Mutational analysis of a calmodulin minibinder

Target, calmodulin from Mytilus: MTDLEEISKEHLSEIKRTFELLDLNKDNKLSAKEFVKGGHFIGVNMTLQQAQQMIKEIDTDGNGYIEYDEYKSIMSKQLKEMDRRIDKKKALYMKNFKKYDTDNSGEVDLGELKKVMSGCKMTEEEIEKQFNEADVNGDGKISYSEFVKYFCEI

Starting binder: MSEVEKLFKQFIDALNKLYREFRAYIRKKIKKDDIDDEEYEKAMREVRSIFRSKYLIYALYLDALFKDPKNRKIIKKSKDKAYDKILKNLKKL

Backbone model:
């Protein structure tokens, strides 16, 4: 009974904001043409036919549009999953960083970062680039809580 | 490569570009000494909101694409080429 939760105010705001970006003619529904234009906005070129087929899979009433309520249902699930994955990822990185922070400084050097990131299929060059960009004061150490905060935001 | 695979690759390339731009923006803002902590955090919340909105648009389109079982089968079959990169980039960041 009690594990059913309503959409949070923050999620509802994100859902509405994103819908408004797509609903160009402000008719409170999404057409295939709006899908194509929304694709261009995010750097994806789909044909009108591809957009029509994608909408057909979502469109429960068969009118060729995605209504706001259908959109809201999809996005609510996607937001919950996105936030859950982000939180789980942050917790995992924090746990791994703490294993190497033996002096409890809250900081790690490049060698320690390489150890934490070794399971990420990043090259040492990519890891070193991330470290150098995060080491804004150039002292050879980074705060891993700040790193996790920004590295895991998306 | 099929048309579905080409479209899916476009989504992943755009998503990877989005992540790179977000990180570059964060690091550029961190380098500037003329922004106090409160102003910085406010700017970061705004930037985060913009990038999350774009990610949600990608998520909507990917959800629509994957609802068709034929598309899911095609993408699974190509796993070693484009699909593995997609999963790594979506999960590891």
């Amino acid at each position: 009974m009690t594990d059913l939760e309503e959409i949070s105010k923050e999620h509802l705001s994100e859902i509405k904001r994103t819908f408004e970006l797509l609903d160009l003619n402000k008719d409170n529904k999404l057409s295939a043409k709006e899908f194509v234009k929304g694709g261009h906005f995010i750097g994806v070129n789909m044909t009108l036919q591809q957009a029509q087929q994608m909408i057909k899979e979502i469109d429960t009433d068969g009118n060729g549009y995605i209504e706001y309520d259908e959109y809201k249902s999809i996005m609510s699930k996607q937001l919950k999953e996105m936030d859950r994955r982000i939180d789980k990822k942050k917790a995992l990185y924090m746990k791994n960083f703490k294993k190497y922070d033996t002096d409890n400084s809250g900081e790690v050097d490049l060698g320690e970062l390489k150890k934490v990131m070794s399971g990420c299929k990043m090259t040492e060059e990519e890891i070193e680039k991330q470290f150098n960009e995060a080491d804004v004061n150039g002292d050879g150490k980074i705060s891993y809580s700040e790193f996790v905060k920004y590295f895991c935001e998306i | 490569m099929s048309e579905v695979e080409k479209l899916f690759k476009q989504f992943i390339d755009a998503l990877n570009k989005l992540y790179r731009e977000f990180r570059a923006y964060i690091r550029k803002k961190i380098k500037k000494d003329d922004i106090d902590d409160e102003e910085y955090e406010k700017a970061m919340r705004e930037v985060r909101s913009i990038f999350r909105s774009k990610y949600l648009i990608y998520a909507l389109y990917l959800d629509a694409l994957f609802k068709d079982p034929k598309n899911r089968k095609i993408i699974k079959k190509s796993k070693d080429k484009a699909y593995d990169k997609i999963l790594k980039n979506l999960k590891k960041l």

All structures and binding effects described here were computed, and experiments would be needed to confirm them.

1. With L7N and L93I in the binder, predicted binding worsened. Leu7, in the first helix, had packed against target Met46, whereas the polar Asn7 made no stable contact. The binder's terminal residue 93 had no lasting contact in either form. The pose shifted, and binder Phe11 left target Val44. Loss of a hydrophobic side chain at position 7 was the likelier cause, and the starting design remained the current lead.

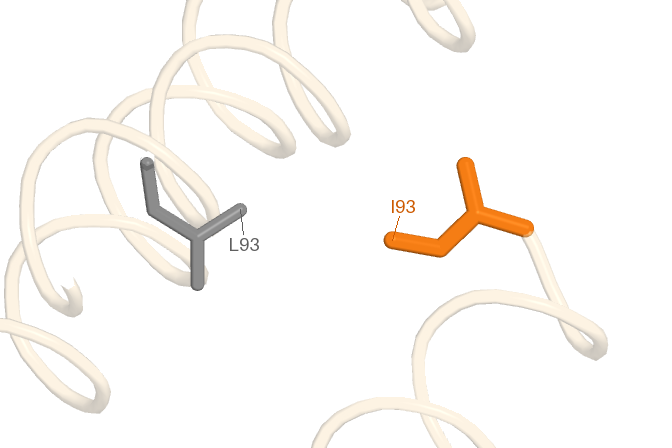
L93I, with the old binder overlaid on the new pose and no target residue near enough to draw; close-ups show old side chains in gray, new ones in orange and target residues in blue. Here and below, any dashes link polar atoms that lie close in one sampled model; the text goes by what most predictions agree on, which may be fewer bonds.

2. As a result of Y40K, predicted affinity increased. Tyr40, in the binder's second helix, had packed against target Tyr150, which Lys40 only grazed. The aromatic contact was evidently dispensable, but the contacts did not explain the gain. This variant became the current lead.

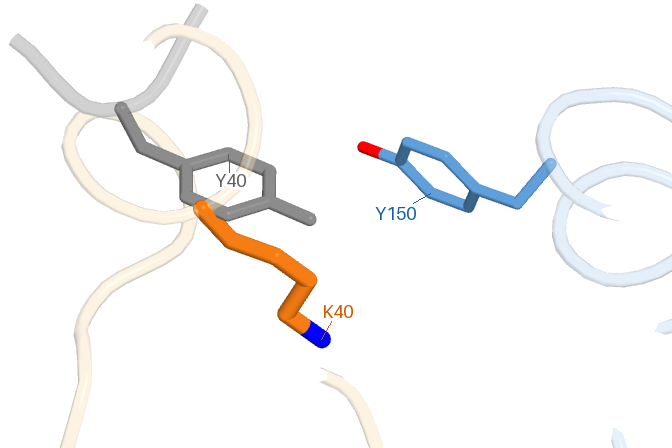
Y40K with target Tyr150.

3. D33N and D63W left the binder weaker in the prediction. Asp33, in a loop, had only brushed target Val136, while Asp63, in the second helix, had packed against target Ile74. Neither replacement held a contact, and the binder adopted a different pose. The bulky tryptophan may not have fitted beside Ile74, although its effect was not tested alone. Both mutations were dropped.

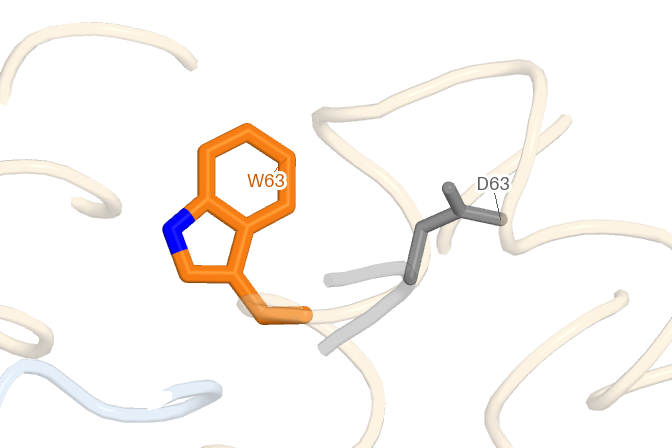
D63W, with the old binder overlaid on the new pose and no target residue within drawing range.

4. Following D33G and Y61M, the binder was predicted to bind much more tightly. Tyr61, in the second helix, had hydrogen-bonded to the backbone of target Phe35 and Gly39 within a largely nonpolar pocket. Met61 gave up those bonds and the Phe35 contact but packed against target Gly38, Gly39, Ile42, Met46 and Met54. Gly33 made no stable contact. The pose shifted, bringing binder Leu7 onto target Val44 and binder Phe11 onto target Ile42. Flexible methionine plausibly fitted the pocket better than a rigid ring, though the glycine could have contributed by altering its loop. Both mutations entered the current lead.

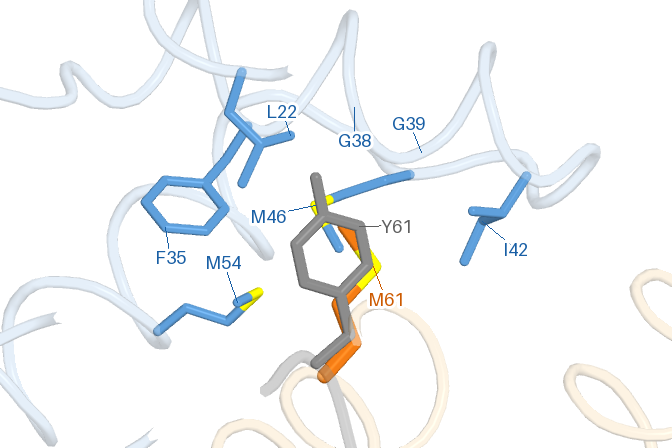
Y61M with target Leu22, Phe35, Gly38, Gly39, Ile42, Met46 and Met54.

5. Relative to the current lead, S53T, L56F, L65E and Y83F made a far poorer predicted binder. No reliable pose was obtained, so only the former contacts could be examined. Binder Leu56 had nestled among target Thr18, Met75, Gln78, Leu79 and Met82, and binder Leu65 had lain against target Met46, Gln50 and Met54. Ser53 had made only glancing contacts, and Tyr83, in the third helix, had packed on target Met82, Ile86 and Ile154. Crowding at position 56 or a charge beside the methionines at position 65 could each have been disruptive. The variant was discarded.

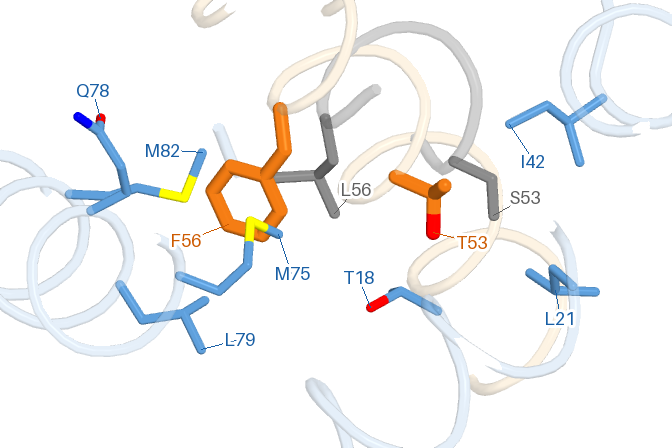
L56F and S53T with target Thr18, Leu21, Ile42, Met75, Gln78, Leu79 and Met82.

6. S53T, Y58L, Y83F and K91A were expected to leave affinity essentially intact. Thr53 remained marginal, and Leu58 packed on target Ile42 as the tyrosine had. Phe83 lost the hydrogen bonds to the backbone of target Cys152 and Ile154, but kept its packing and added target Arg85 and Lys89. Ala91 still touched target Phe151 and formed a backbone hydrogen bond to target Gln130. The current lead was kept. Tolerance of S53T and Y83F here pointed to L56F or L65E as the problem in the previous variant.

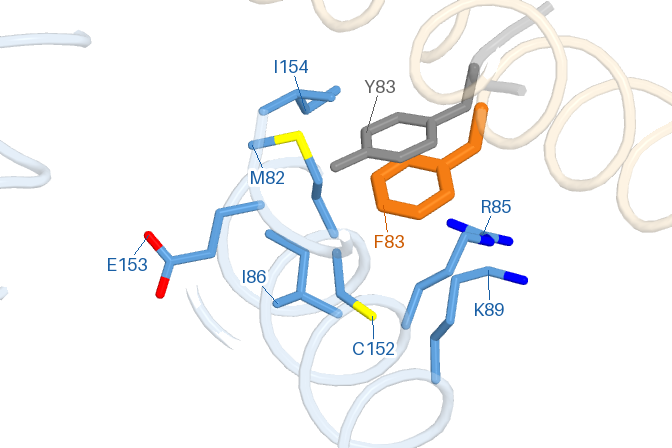
Y83F with target Met82, Arg85, Ile86, Lys89, Cys152, Glu153 and Ile154.

7. Predicted binding worsened with R45E, S49D, Y83K and K91L. Asp49 turned a hydrogen bond with target Arg17 into a salt bridge, and binder position 45 stayed out of contact. In the shifted pose, however, Lys83 lost all of the tyrosine's contacts, and Leu91 no longer reached target Phe151. The new salt bridge apparently could not offset the loss of these third-helix contacts, and none of the mutations was retained.

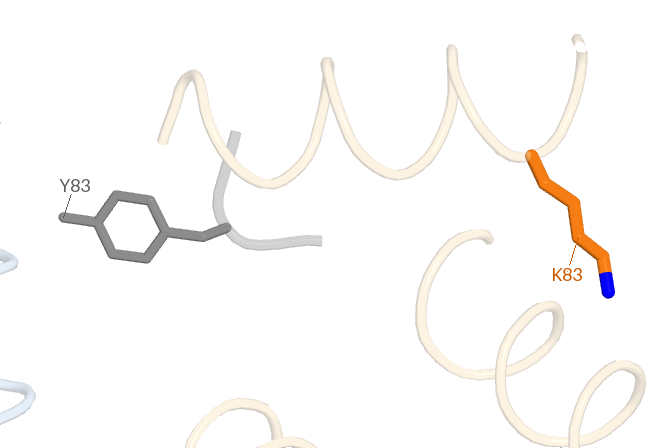
Y83K, with the old binder overlaid on the new pose and no target residue near enough to show.

8. As a result of R52Q, K54F, L56I and L90I, predicted affinity fell sharply, and the binder could not be placed reliably. In the current lead, Arg52 formed a salt bridge with target Glu14, Lys54 hydrogen-bonded to the backbone of target Phe41, and Leu90 grazed target Ile154. Glutamine could not supply that charge, nor phenylalanine that hydrogen bond, and beta-branched isoleucine may have fitted the Leu56 site poorly. These effects could not be separated, and the variant was set aside.

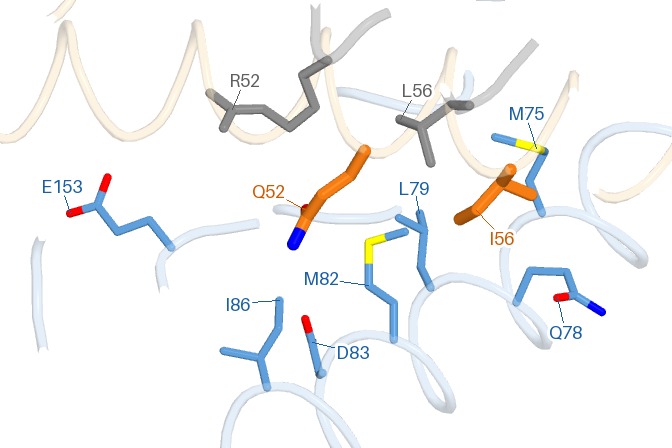
L56I and R52Q with target Met75, Gln78, Leu79, Met82, Asp83, Ile86 and Glu153.

9. Q10I, K67Y, K76D and K91E left a much weaker binder in the prediction. Ile10 still packed on target Val44 but lost the glutamine's hydrogen bond to the backbone of target Asn45. Tyr67, in a loop, lay against target Ile58, whereas the lysine had met the acidic Glu57. Glu91 lost both packing and hydrogen bonding with target Phe151, and binder position 76 made no stable contact before or after. The pose shifted. The combined loss of polar interactions may have accounted for the decline, and the current lead stood.

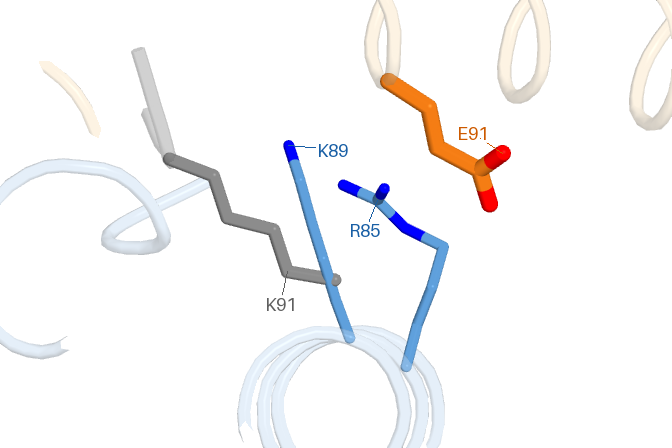
K91E with target Arg85 and Lys89, with the old binder overlaid on the new pose.

10. Following D37K and M61F, the binder was predicted to bind far less tightly. Binder position 37 made no stable contact with either charge. Phe61 kept the methionine's partners and added target Phe35, but the pose shifted and binder Lys54 lost its hydrogen bond to target Phe41. Together with variant 4, this suggested that the pocket preferred a flexible chain to an aromatic ring, although an indirect effect of D37K remained possible. Neither mutation was kept.

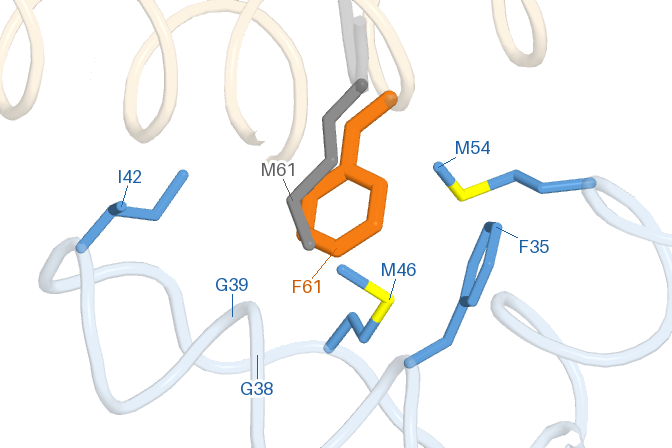
M61F with target Phe35, Gly38, Gly39, Ile42, Met46 and Met54.

11. Compared with the current lead, L7Y, L56F, A64V and K67R gave a far poorer predicted binder, with no dependable pose. Leu7 had packed on target Val44, Ala64 on target Met54 and Ile58, and Lys67 on target Glu57. Every mutation added bulk at an existing contact, so crowding was a plausible cause. Replacing Leu56 again coincided with loss of the pose, though never as a single mutation. The variant was rejected.

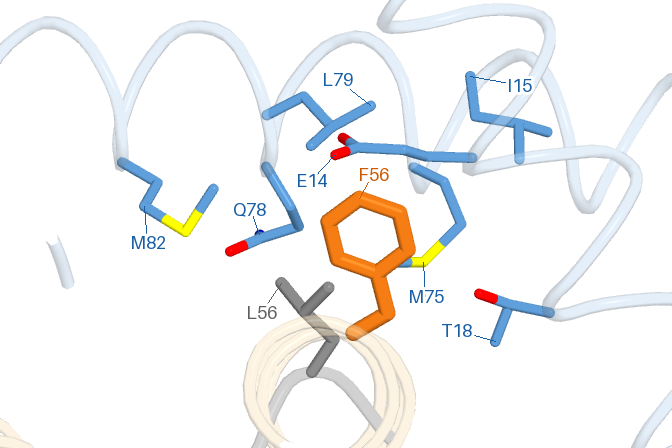
L56F with target Glu14, Ile15, Thr18, Met75, Gln78, Leu79 and Met82.

12. D84E and L90I, both in the third helix, were expected to lower affinity. Asp84 had formed a salt bridge with target Lys89, which the longer Glu84 did not maintain, and Ile90 lost the leucine's light contact with target Ile154. The pose shifted, and binder Leu56 parted from target Met82. Side-chain geometry therefore seemed to matter here even when charge and hydrophobicity were conserved. The current lead was unchanged.

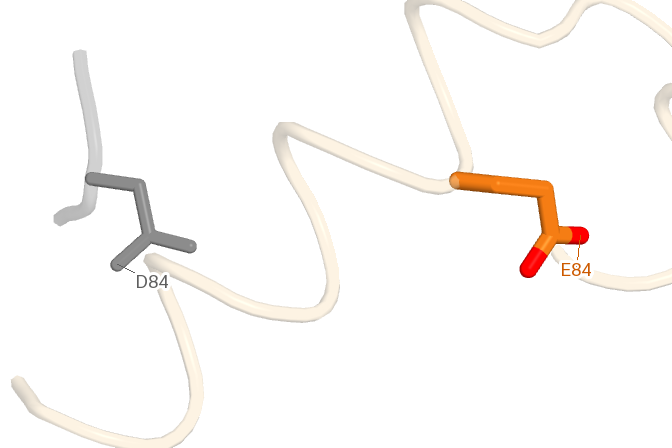
D84E, with the old binder overlaid on the new pose and no target residue close enough to appear.

13. With L7F, R45D, Y83F and K91Q, predicted binding improved. Phe7 spanned target Val44 and Met46, where the leucine had reached only Val44. Phe83 packed on target Met82, Arg85, Ile86 and Ile154 without the tyrosine's hydrogen bonds. Gln91 preserved the interactions with target Phe151 and added a backbone hydrogen bond to target Gln130. Asp45 sat near the like-charged target Glu153, an unlikely benefit, while binder Lys40 gained a salt bridge with target Glu133. Broader packing at position 7 may have helped, but no mutation could be credited alone. All four were carried into the current lead.

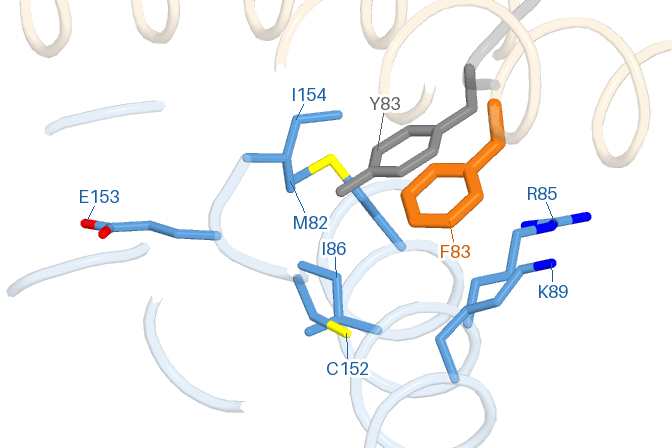
Y83F with target Met82, Arg85, Ile86, Lys89, Cys152, Glu153 and Ile154.

14. After K92D, predicted affinity held roughly steady. Lys92, at the end of the third helix, had formed a salt bridge with target Glu126, whereas Asp92 only skimmed that residue and target Met122. The salt bridge probably contributed little, as is common for ion pairs at the edge of an interface. The current lead retained its lysine.

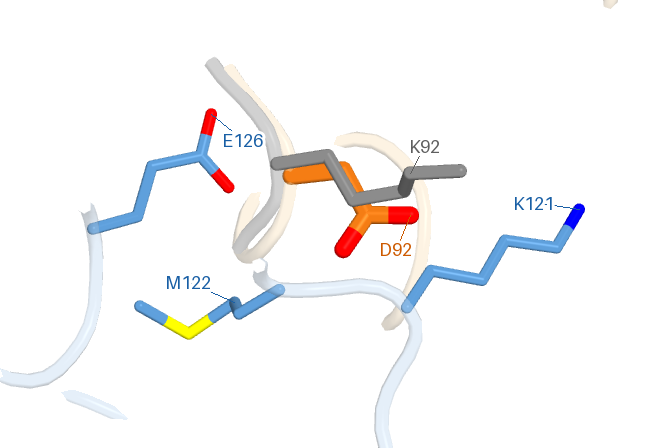
K92D with target Lys121, Met122 and Glu126.

15. E3H left the binder weaker in the prediction. Glu3, at the start of the first helix, had made only a faint contact with target Gln50, and His3 made no stable one. Binder Phe7 also lost target Met46, but these small changes did not clearly explain the result. The mutation was not adopted.

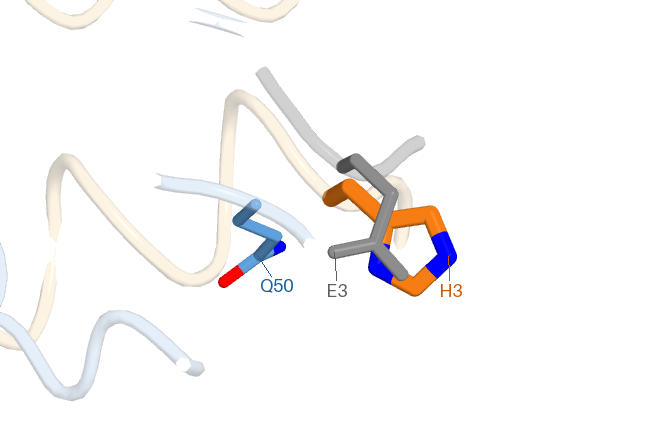
E3H with target Gln50.

16. Following L60F, the binder was predicted to bind less tightly. Leu60, in the second helix, had packed against target Tyr71, Ile74 and Met75. Phe60 kept these partners and also reached target Phe35, while binder Arg48 lost its packing on target Glu153. The larger ring may have overfilled a site that leucine already suited, so the added contact brought no benefit. Leu60 was retained.

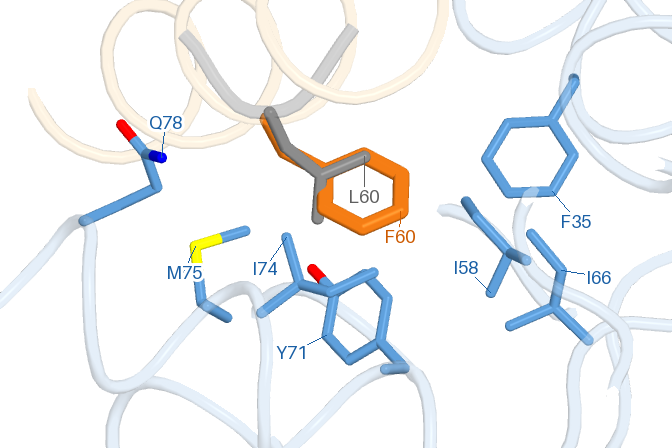
L60F with target Phe35, Ile58, Ile66, Tyr71, Ile74, Met75 and Gln78.

17. Relative to the current lead, I57R made a far poorer predicted binder, for which no reliable pose emerged. Ile57, in the second helix, had packed against target Leu22, Phe41 and Ile42. Arginine would have placed a long, charged side chain among these nonpolar residues, probably at a high cost in desolvation and fit. The mutation was discarded.

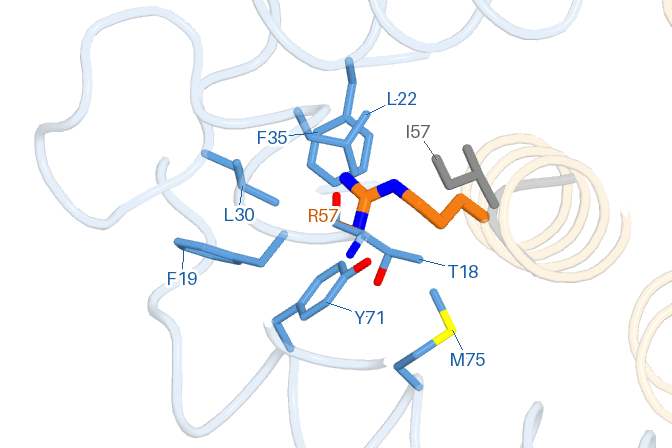
I57R with target Thr18, Phe19, Leu22, Leu30, Phe35, Tyr71 and Met75, with the variant overlaid on the earlier design's pose.

Variant 13 was the best design overall. It carried L7F, D33G, Y40K, R45D, Y61M, Y83F and K91Q, had a confidently modelled interface, and was predicted to bind far better than the starting design.

Final binder: MSEVEKFFKQFIDALNKLYREFRAYIRKKIKKGDIDDEEKEKAMDEVRSIFRSKYLIYALMLDALFKDPKNRKIIKKSKDKAFDKILKNLQKL

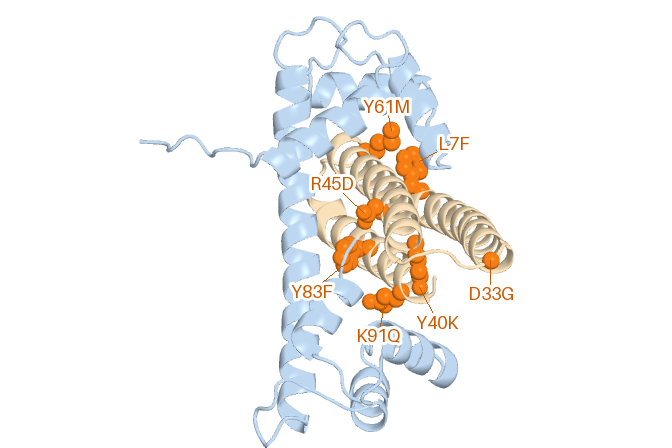
The final complex, with the target in pale blue, the binder in pale orange and side chains that differ from the start as orange spheres.

Overall, the predictions favored a second helix that set aliphatic side chains into the target's hydrophobic surface: Leu56 against Met75, Leu79 and Met82; Ile57 against Leu22, Phe41 and Ile42; Leu60 against Tyr71, Ile74 and Met75; and a flexible Met61 against Gly38, Gly39, Met46 and Met54. Aromatic rings were accommodated on the flanks, with binder Phe7 on target Val44 and Met46, and phenylalanine or tyrosine at binder position 83 on target Met82, Ile86 and Ile154. The favored designs also kept polar links from binder Gln10, Arg52, Lys54, Asp84 and Gln91 to target Asn45, Glu14, Phe41, Lys89 and Phe151, respectively, whereas the salt bridge from binder Lys92 was dispensable.

Single mutations argued most directly against a charge at binder position 57, a larger ring at 60 and histidine at 3. Combined mutations suggested also avoiding replacement of Leu56, an aromatic ring at 61, tryptophan at 63, asparagine at 7 and lysine at 83. In the hydrophobic core, the predictions favored side chains that fitted their sites over larger ones that touched more of the target.